Mutations in a nanobody directed at an antibiotic biosynthesis monooxygenase

The surface covered by the nanobody was a strand near the C-terminus of the target, together with the loop leading into it and part of a nearby helix. The target was an antibiotic biosynthesis monooxygenase from a Gammaproteobacteria bacterium. All structures and outcomes described here were computed, and none was tested experimentally.

Target sequence: MAVVLTGYIKVSRSERRVIQQHLAQHIQNTRQEAGCLAFEVNQSAEDDCVFTVFECFKDQAAFESHQARVKVSLWGEISRNAERVYSIETRDAATSVKAL

Starting nanobody, numbered sequentially rather than by an antibody convention: EVQLLESGGGLVQPGGSLRLSCAASGRTGNIFRMAWFRQAPGKERELVSEISREGRIDYADSVKGRFTISRDNSKNTLYLQMNSLKPEDTAVYYCNAGVSFDGTRYSYWGQGTLVTVSS

The binder's CDR3 lay along the target strand, with Arg105, Ser107 and the adjoining framework residue Trp109 making backbone hydrogen bonds to the target's Arg84, Tyr86 and Ile88, as strands pair in a β-sheet. Each mutant was built from, and compared with, the best design so far, here called the incumbent. Below, mutated residues are the binder's, and the residues they contact are the target's.

The first mutant changed arginine 105 to glutamine and serine 107 to asparagine. Arg105 had paired with the backbone of Arg84 and Tyr86, and Ser107 with that of Tyr86 and Ile88 while resting against Ser87. The mutant was predicted to lose affinity. It could not be placed reliably on the target, suggesting that side chains mattered even where the bonds came from backbone.

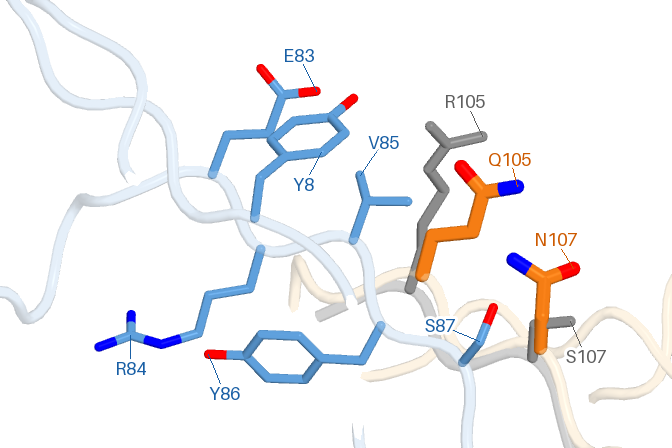
Arginine 105 to glutamine and serine 107 to asparagine beside target residues Glu83 to Ser87, with old side chains gray, new ones orange and target residues blue. Only one of the repeated predictions is pictured each time, with dashes for its possible hydrogen bonds; the text counts only contacts that most of the models share.

Next, tyrosine 106, which lay against Tyr86 and Ile88, was changed to threonine, and serine 107 to tyrosine. Against the incumbent, this pair likely won on predicted binding, and both mutations were kept. Thr106 touched the same residues, Tyr107 preserved the pairing, and the binder's Gly103 gained a backbone bond to Arg84. Threonine and tyrosine both suit β-strands, which may have helped extend the pairing.

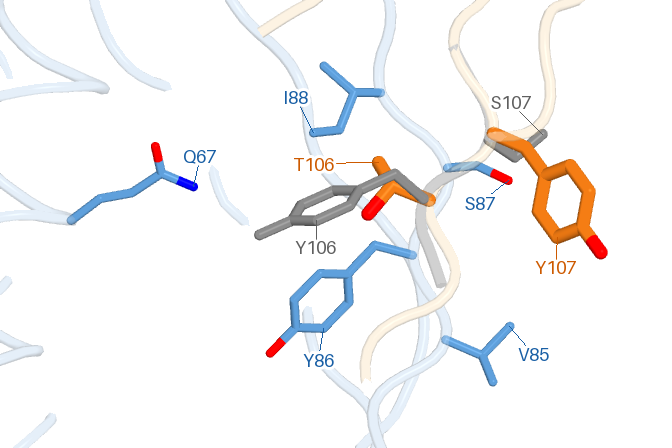
Tyrosine 106 to threonine and serine 107 to tyrosine near the target's Tyr86 and Ile88.

Threonine 104 to serine was combined with tyrosine 108 to phenylalanine. Thr104 had packed against Arg84 and Tyr86, and Tyr108 against Ile88. The modelled association was strongly disfavored relative to the incumbent. No dependable binding mode emerged, so the lost methyl and the lost hydroxyl were both possible causes.

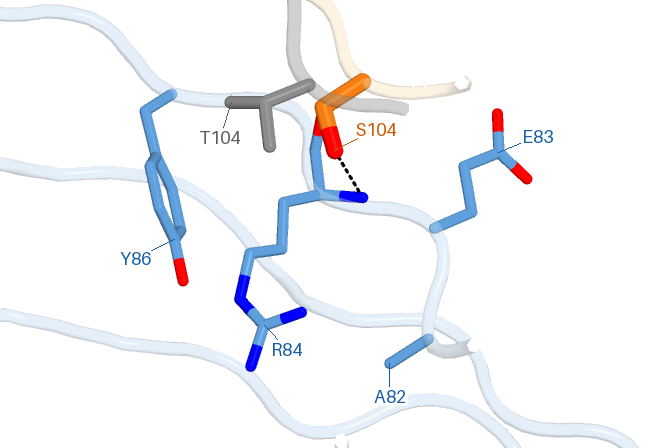
Threonine 104 to serine near the target's Arg84 and Tyr86.

Arginine 105 to threonine was then tried with tyrosine 107 to isoleucine. Both old residues paired with the strand, and in this incumbent Arg105 also formed a salt bridge with Glu83. A large loss of affinity was predicted. The mutant's placement was uncertain, and although both replacements favor strands, neither could supply the positive charge.

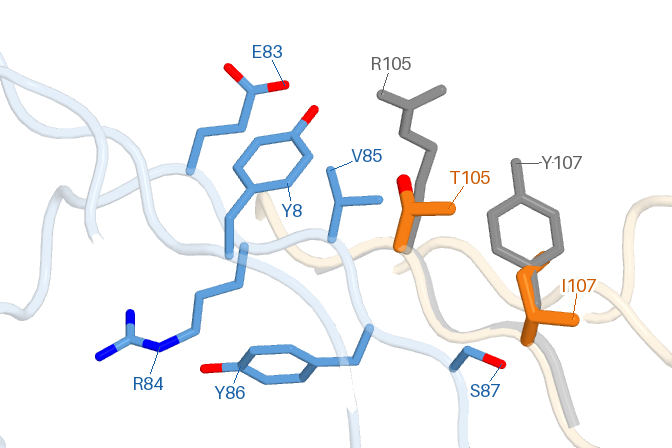
Arginine 105 to threonine and tyrosine 107 to isoleucine along the target's Glu83 to Ser87.

Glycine 103 to aspartate and tyrosine 107 to arginine altered the residues bonded to the backbone of Arg84 and of Tyr86 and Ile88, respectively. Against the incumbent, the mutant likely lost on computed binding. Those bonds all persisted, so the contacts left the decline unexplained.

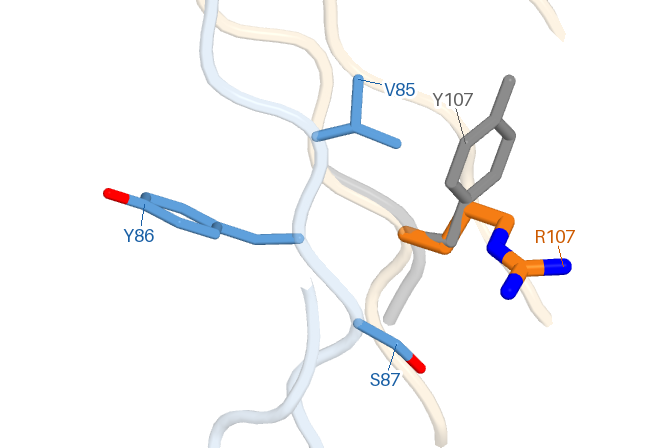
Tyrosine 107 to arginine beside the target's Val85, Tyr86 and Ser87.

Glycine 103, whose backbone bonded to Arg84, was next changed to threonine alone. The predicted association was favored over that of the incumbent, and the mutation was retained. Thr103 kept that bond and added one to the backbone of Ala82. Its short, branched, hydroxyl-bearing side chain probably steadied the binder where the target's loop became strand.

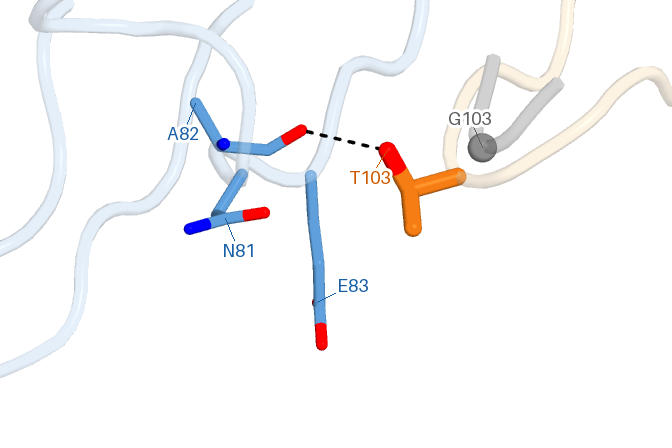
Glycine 103 to threonine beside the target's Asn81, Ala82 and Glu83.

Threonine 103 to tyrosine was paired with tyrosine 107 to tryptophan. Thr103 had bonded to Ala82 and Arg84, while Tyr107 now touched Val85 besides pairing with the strand. The mutant was expected to lose much affinity. The backbone pairing survived and Tyr103 leaned on Asn81, but the Ala82 bond and Val85 contact disappeared, perhaps because the larger side chains fitted poorly.

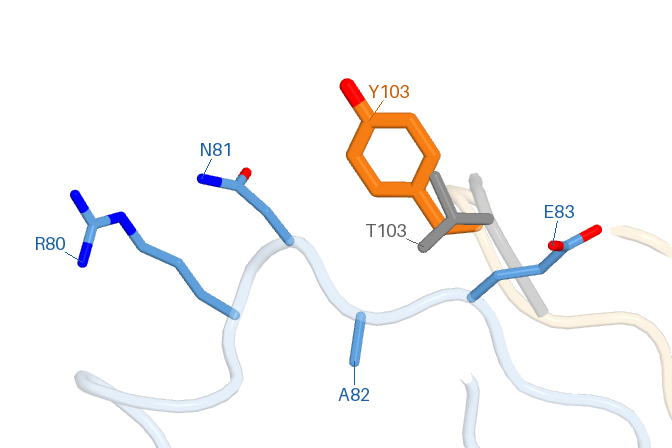
Threonine 103 to tyrosine near the target's Arg80 to Glu83.

In CDR1, glycine 29, which had no consistent contact with the target, was changed to phenylalanine. Against the incumbent, it likely lost heavily on modelled binding. No convincing complex was obtained. The contacts offered no explanation, though the loop may have needed glycine's flexibility.

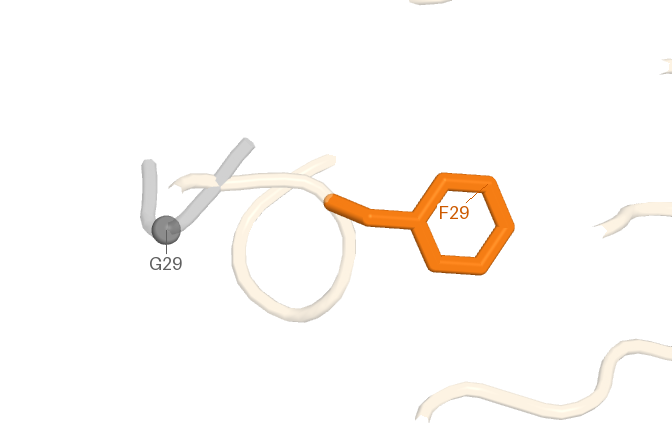
Glycine 29 to phenylalanine, overlaid on the incumbent's pose, with no target residue near enough to draw.

Threonine 104 to asparagine and tyrosine 108 to phenylalanine replaced residues resting on Arg84 and Ile88, respectively. The computed association was strongly disfavored. Both contacts remained and so did not account for the result. Phe108 had now appeared with two different replacements of Thr104, leaving the positions' contributions unseparated.

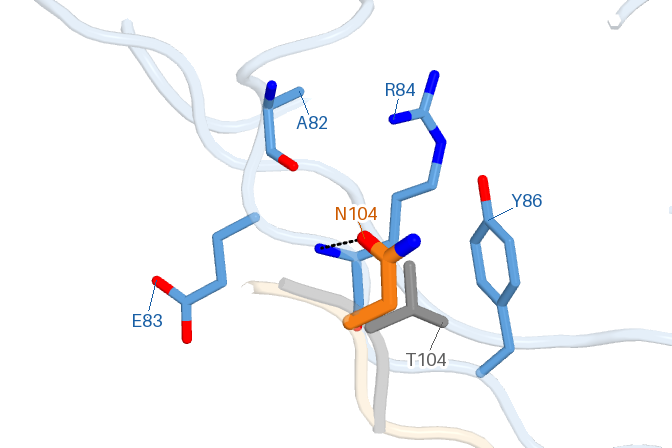
Threonine 104 to asparagine near the target's Arg84 and Tyr86.

Another mutant changed threonine 103 to tyrosine and arginine 105 to tryptophan, at residues bonded to the backbone of Ala82, Arg84 and Tyr86. It was predicted to lose affinity by a wide margin. Its position on the target was unresolved, possibly because bulky rings crowded this end of the strand.

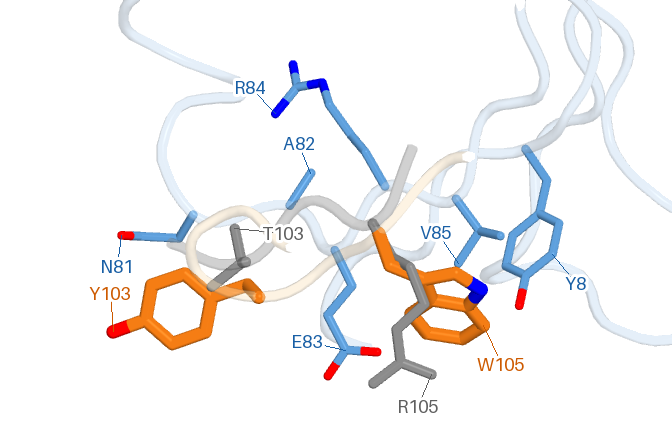
Threonine 103 to tyrosine and arginine 105 to tryptophan, overlaid on the incumbent's pose near the target's Asn81 to Val85.

Arginine 105 to glutamine was next combined with tyrosine 107 to phenylalanine. Both old residues paired with the strand, and Tyr107 touched Val85. Against the incumbent, the pair likely lost by far on predicted binding. No reliable structure of the complex showed whether the missing charge or the missing hydroxyl mattered more.

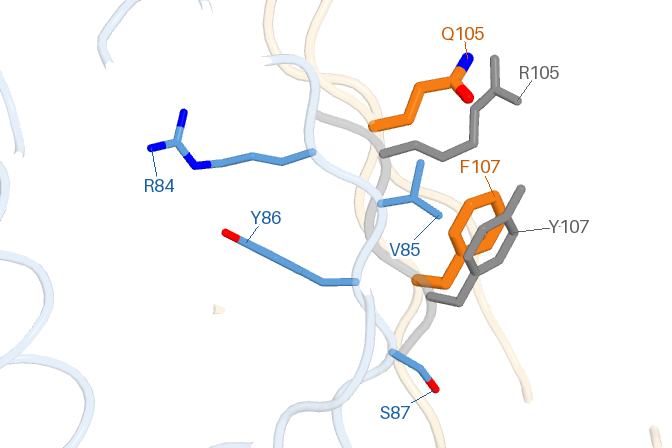
Arginine 105 to glutamine and tyrosine 107 to phenylalanine, overlaid on the incumbent's pose along the target's Arg84 to Ser87.

Aspartate 58 to threonine, in CDR2, accompanied aspartate 102 to tryptophan, in CDR3. Neither aspartate had made lasting contact with the target. The modelled association was favored over that of the incumbent, and both mutations were carried forward. Thr58 still made no steady contact, whereas Trp102 hydrogen-bonded to Asn81 and the backbone of Arg80. This reach into the target's loop plausibly helped, although a contribution from Thr58 could not be excluded.

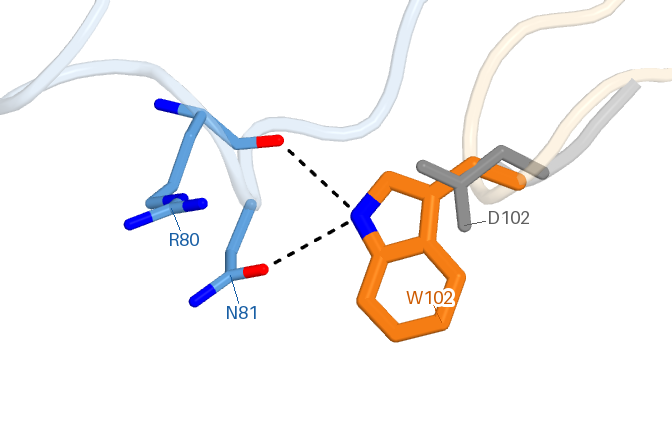
Aspartate 102 to tryptophan beside the target's Arg80 and Asn81.

Threonine 103 to glycine and threonine 104 to valine followed. The former residue had bonded to Ala82 and Arg84, and the latter had lain against Arg84 and Tyr86. Affinity was predicted to fall sharply. The mutant found no well-defined position, perhaps because removing both hydroxyls and freeing the backbone loosened CDR3.

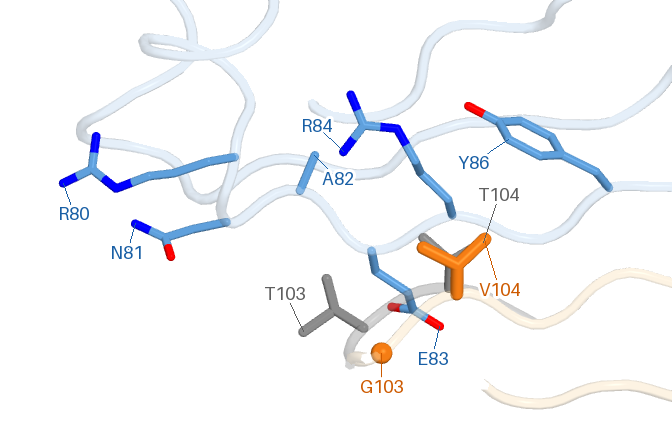
Threonine 103 to glycine and threonine 104 to valine near the target's Ala82, Arg84 and Tyr86.

Threonine 103 to phenylalanine was tried with threonine 106 to tyrosine, exchanging the residue bonded to Ala82 and Arg84 and the one touching Tyr86 and Ile88. Against the incumbent, the mutant likely lost badly on computed binding. Tyr106 kept its contacts, and Phe103 still paired with Arg84, but it settled against Asn81 and the Ala82 bond vanished. The binder's Trp102 also lost its bonds, suggesting that the new ring competed for the loop.

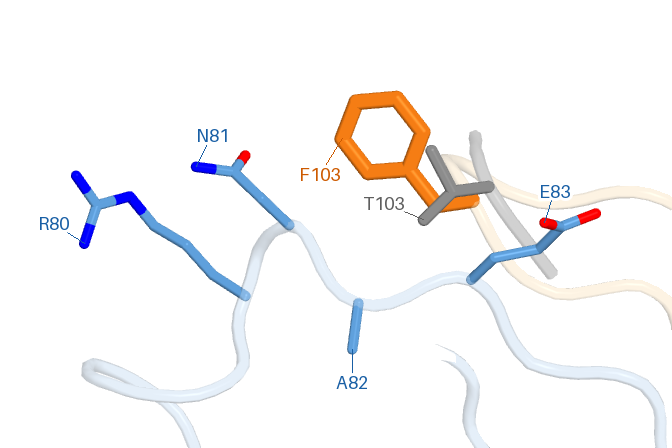
Threonine 103 to phenylalanine near the target's Arg80 to Glu83.

Tryptophan 102, bonded to Arg80 and Asn81, was changed to tyrosine. The predicted association was about on par with that of the incumbent, which stayed in place. Tyr102 held Asn81 but not Arg80, and a bond between the binder's framework Gln111 and the target's Thr90 was lost. A polar aromatic residue reaching Asn81 apparently sufficed.

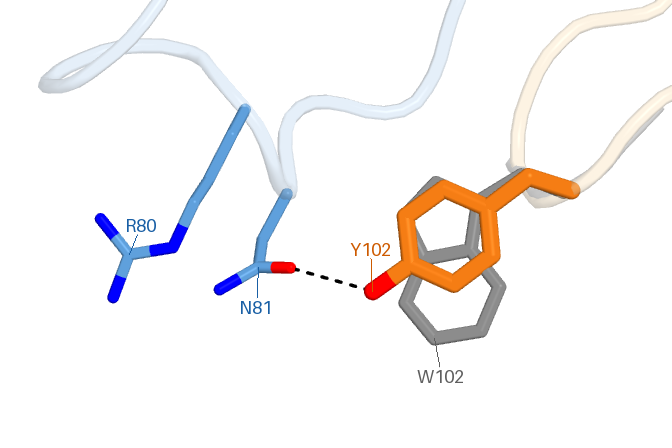
Tryptophan 102 to tyrosine beside the target's Arg80 and Asn81.

Threonine 103 to serine removed only a methyl group from the residue bonded to Ala82 and Arg84. The mutant was expected to lose affinity. Ser103 kept both bonds, but the binder's Trp102 and Gln111 lost theirs. Threonine's branch therefore seemed to help hold the binder in position.

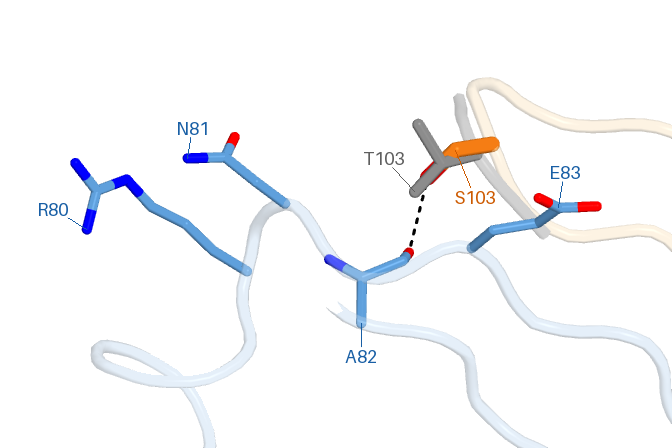
Threonine 103 to serine near the target's Arg80 to Glu83.

Threonine 103 to glycine was then joined to arginine 105 to leucine, where the old residues had bonded to Ala82, Arg84 and Tyr86. Against the incumbent, the pair likely lost heavily on modelled binding. The strand pairing held and Leu105 met Val85, but the Ala82 bond and the binder's Trp102 bonds were gone. The added hydrophobic contact apparently could not compensate.

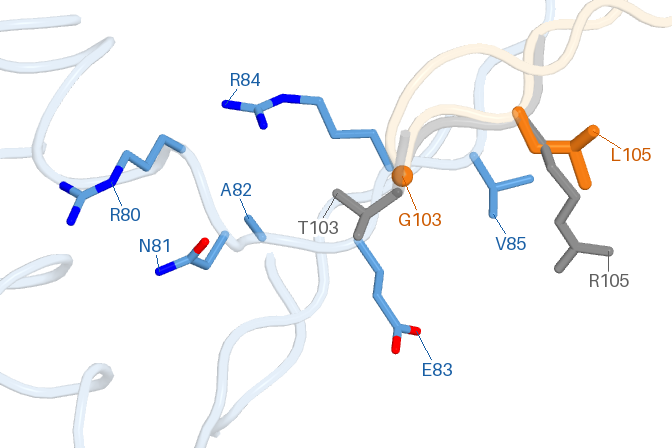
Threonine 103 to glycine and arginine 105 to leucine along the target's Arg80 to Val85.

The same backbone-bonded positions were also changed from threonine 103 to valine and arginine 105 to phenylalanine. The computed association was strongly disfavored relative to the incumbent. No trustworthy arrangement was found. Valine kept the branch without the hydroxyl, but its effect could not be separated from that of Phe105.

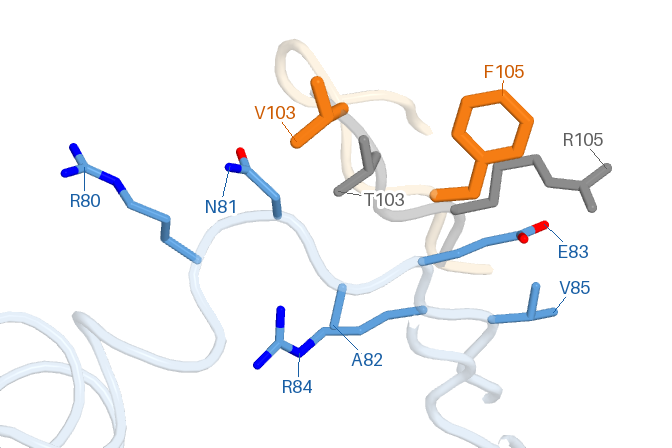
Threonine 103 to valine and arginine 105 to phenylalanine, overlaid on the incumbent's pose along the target's Arg80 to Val85.

The best design overall carried Thr58, Trp102, Thr103, Thr106 and Tyr107. Its interface was modelled with confidence, and it was predicted to bind far better than the starting nanobody.

Final sequence: EVQLLESGGGLVQPGGSLRLSCAASGRTGNIFRMAWFRQAPGKERELVSEISREGRITYADSVKGRFTISRDNSKNTLYLQMNSLKPEDTAVYYCNAGVSFWTTRTYYWGQGTLVTVSS

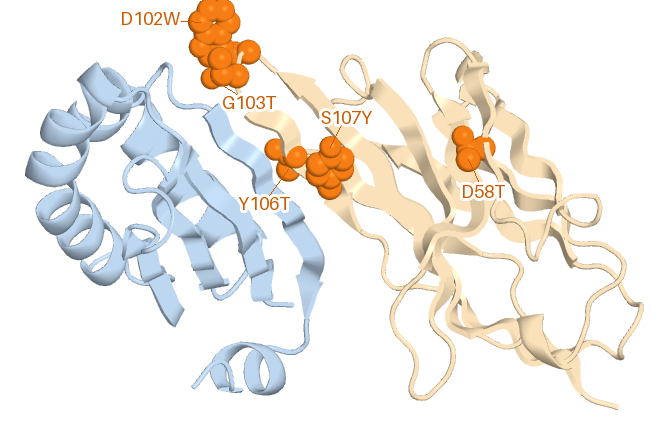
The final complex, with the target pale blue, the binder pale orange and side chains differing from the start as orange spheres.

The predictions favored a binder that paired its backbone with the target's Arg84, Tyr86 and Ile88 through positions 103, 105, 107 and 109, and also gripped the preceding loop. That grip was best served by tryptophan or tyrosine at 102, reaching Asn81, and threonine at 103, bonded to Ala82. Along the strand, they favored Thr106 with Tyr107, and the retention of Thr104, Arg105 and Tyr108, with Thr104, Thr106 and Tyr108 covering the target's Arg84, Tyr86 and Ile88. They disfavored phenylalanine at 29, serine at 103, and every mutant with an aromatic residue at 103 or a replacement for Arg105, although those last two preferences rested on double mutants alone.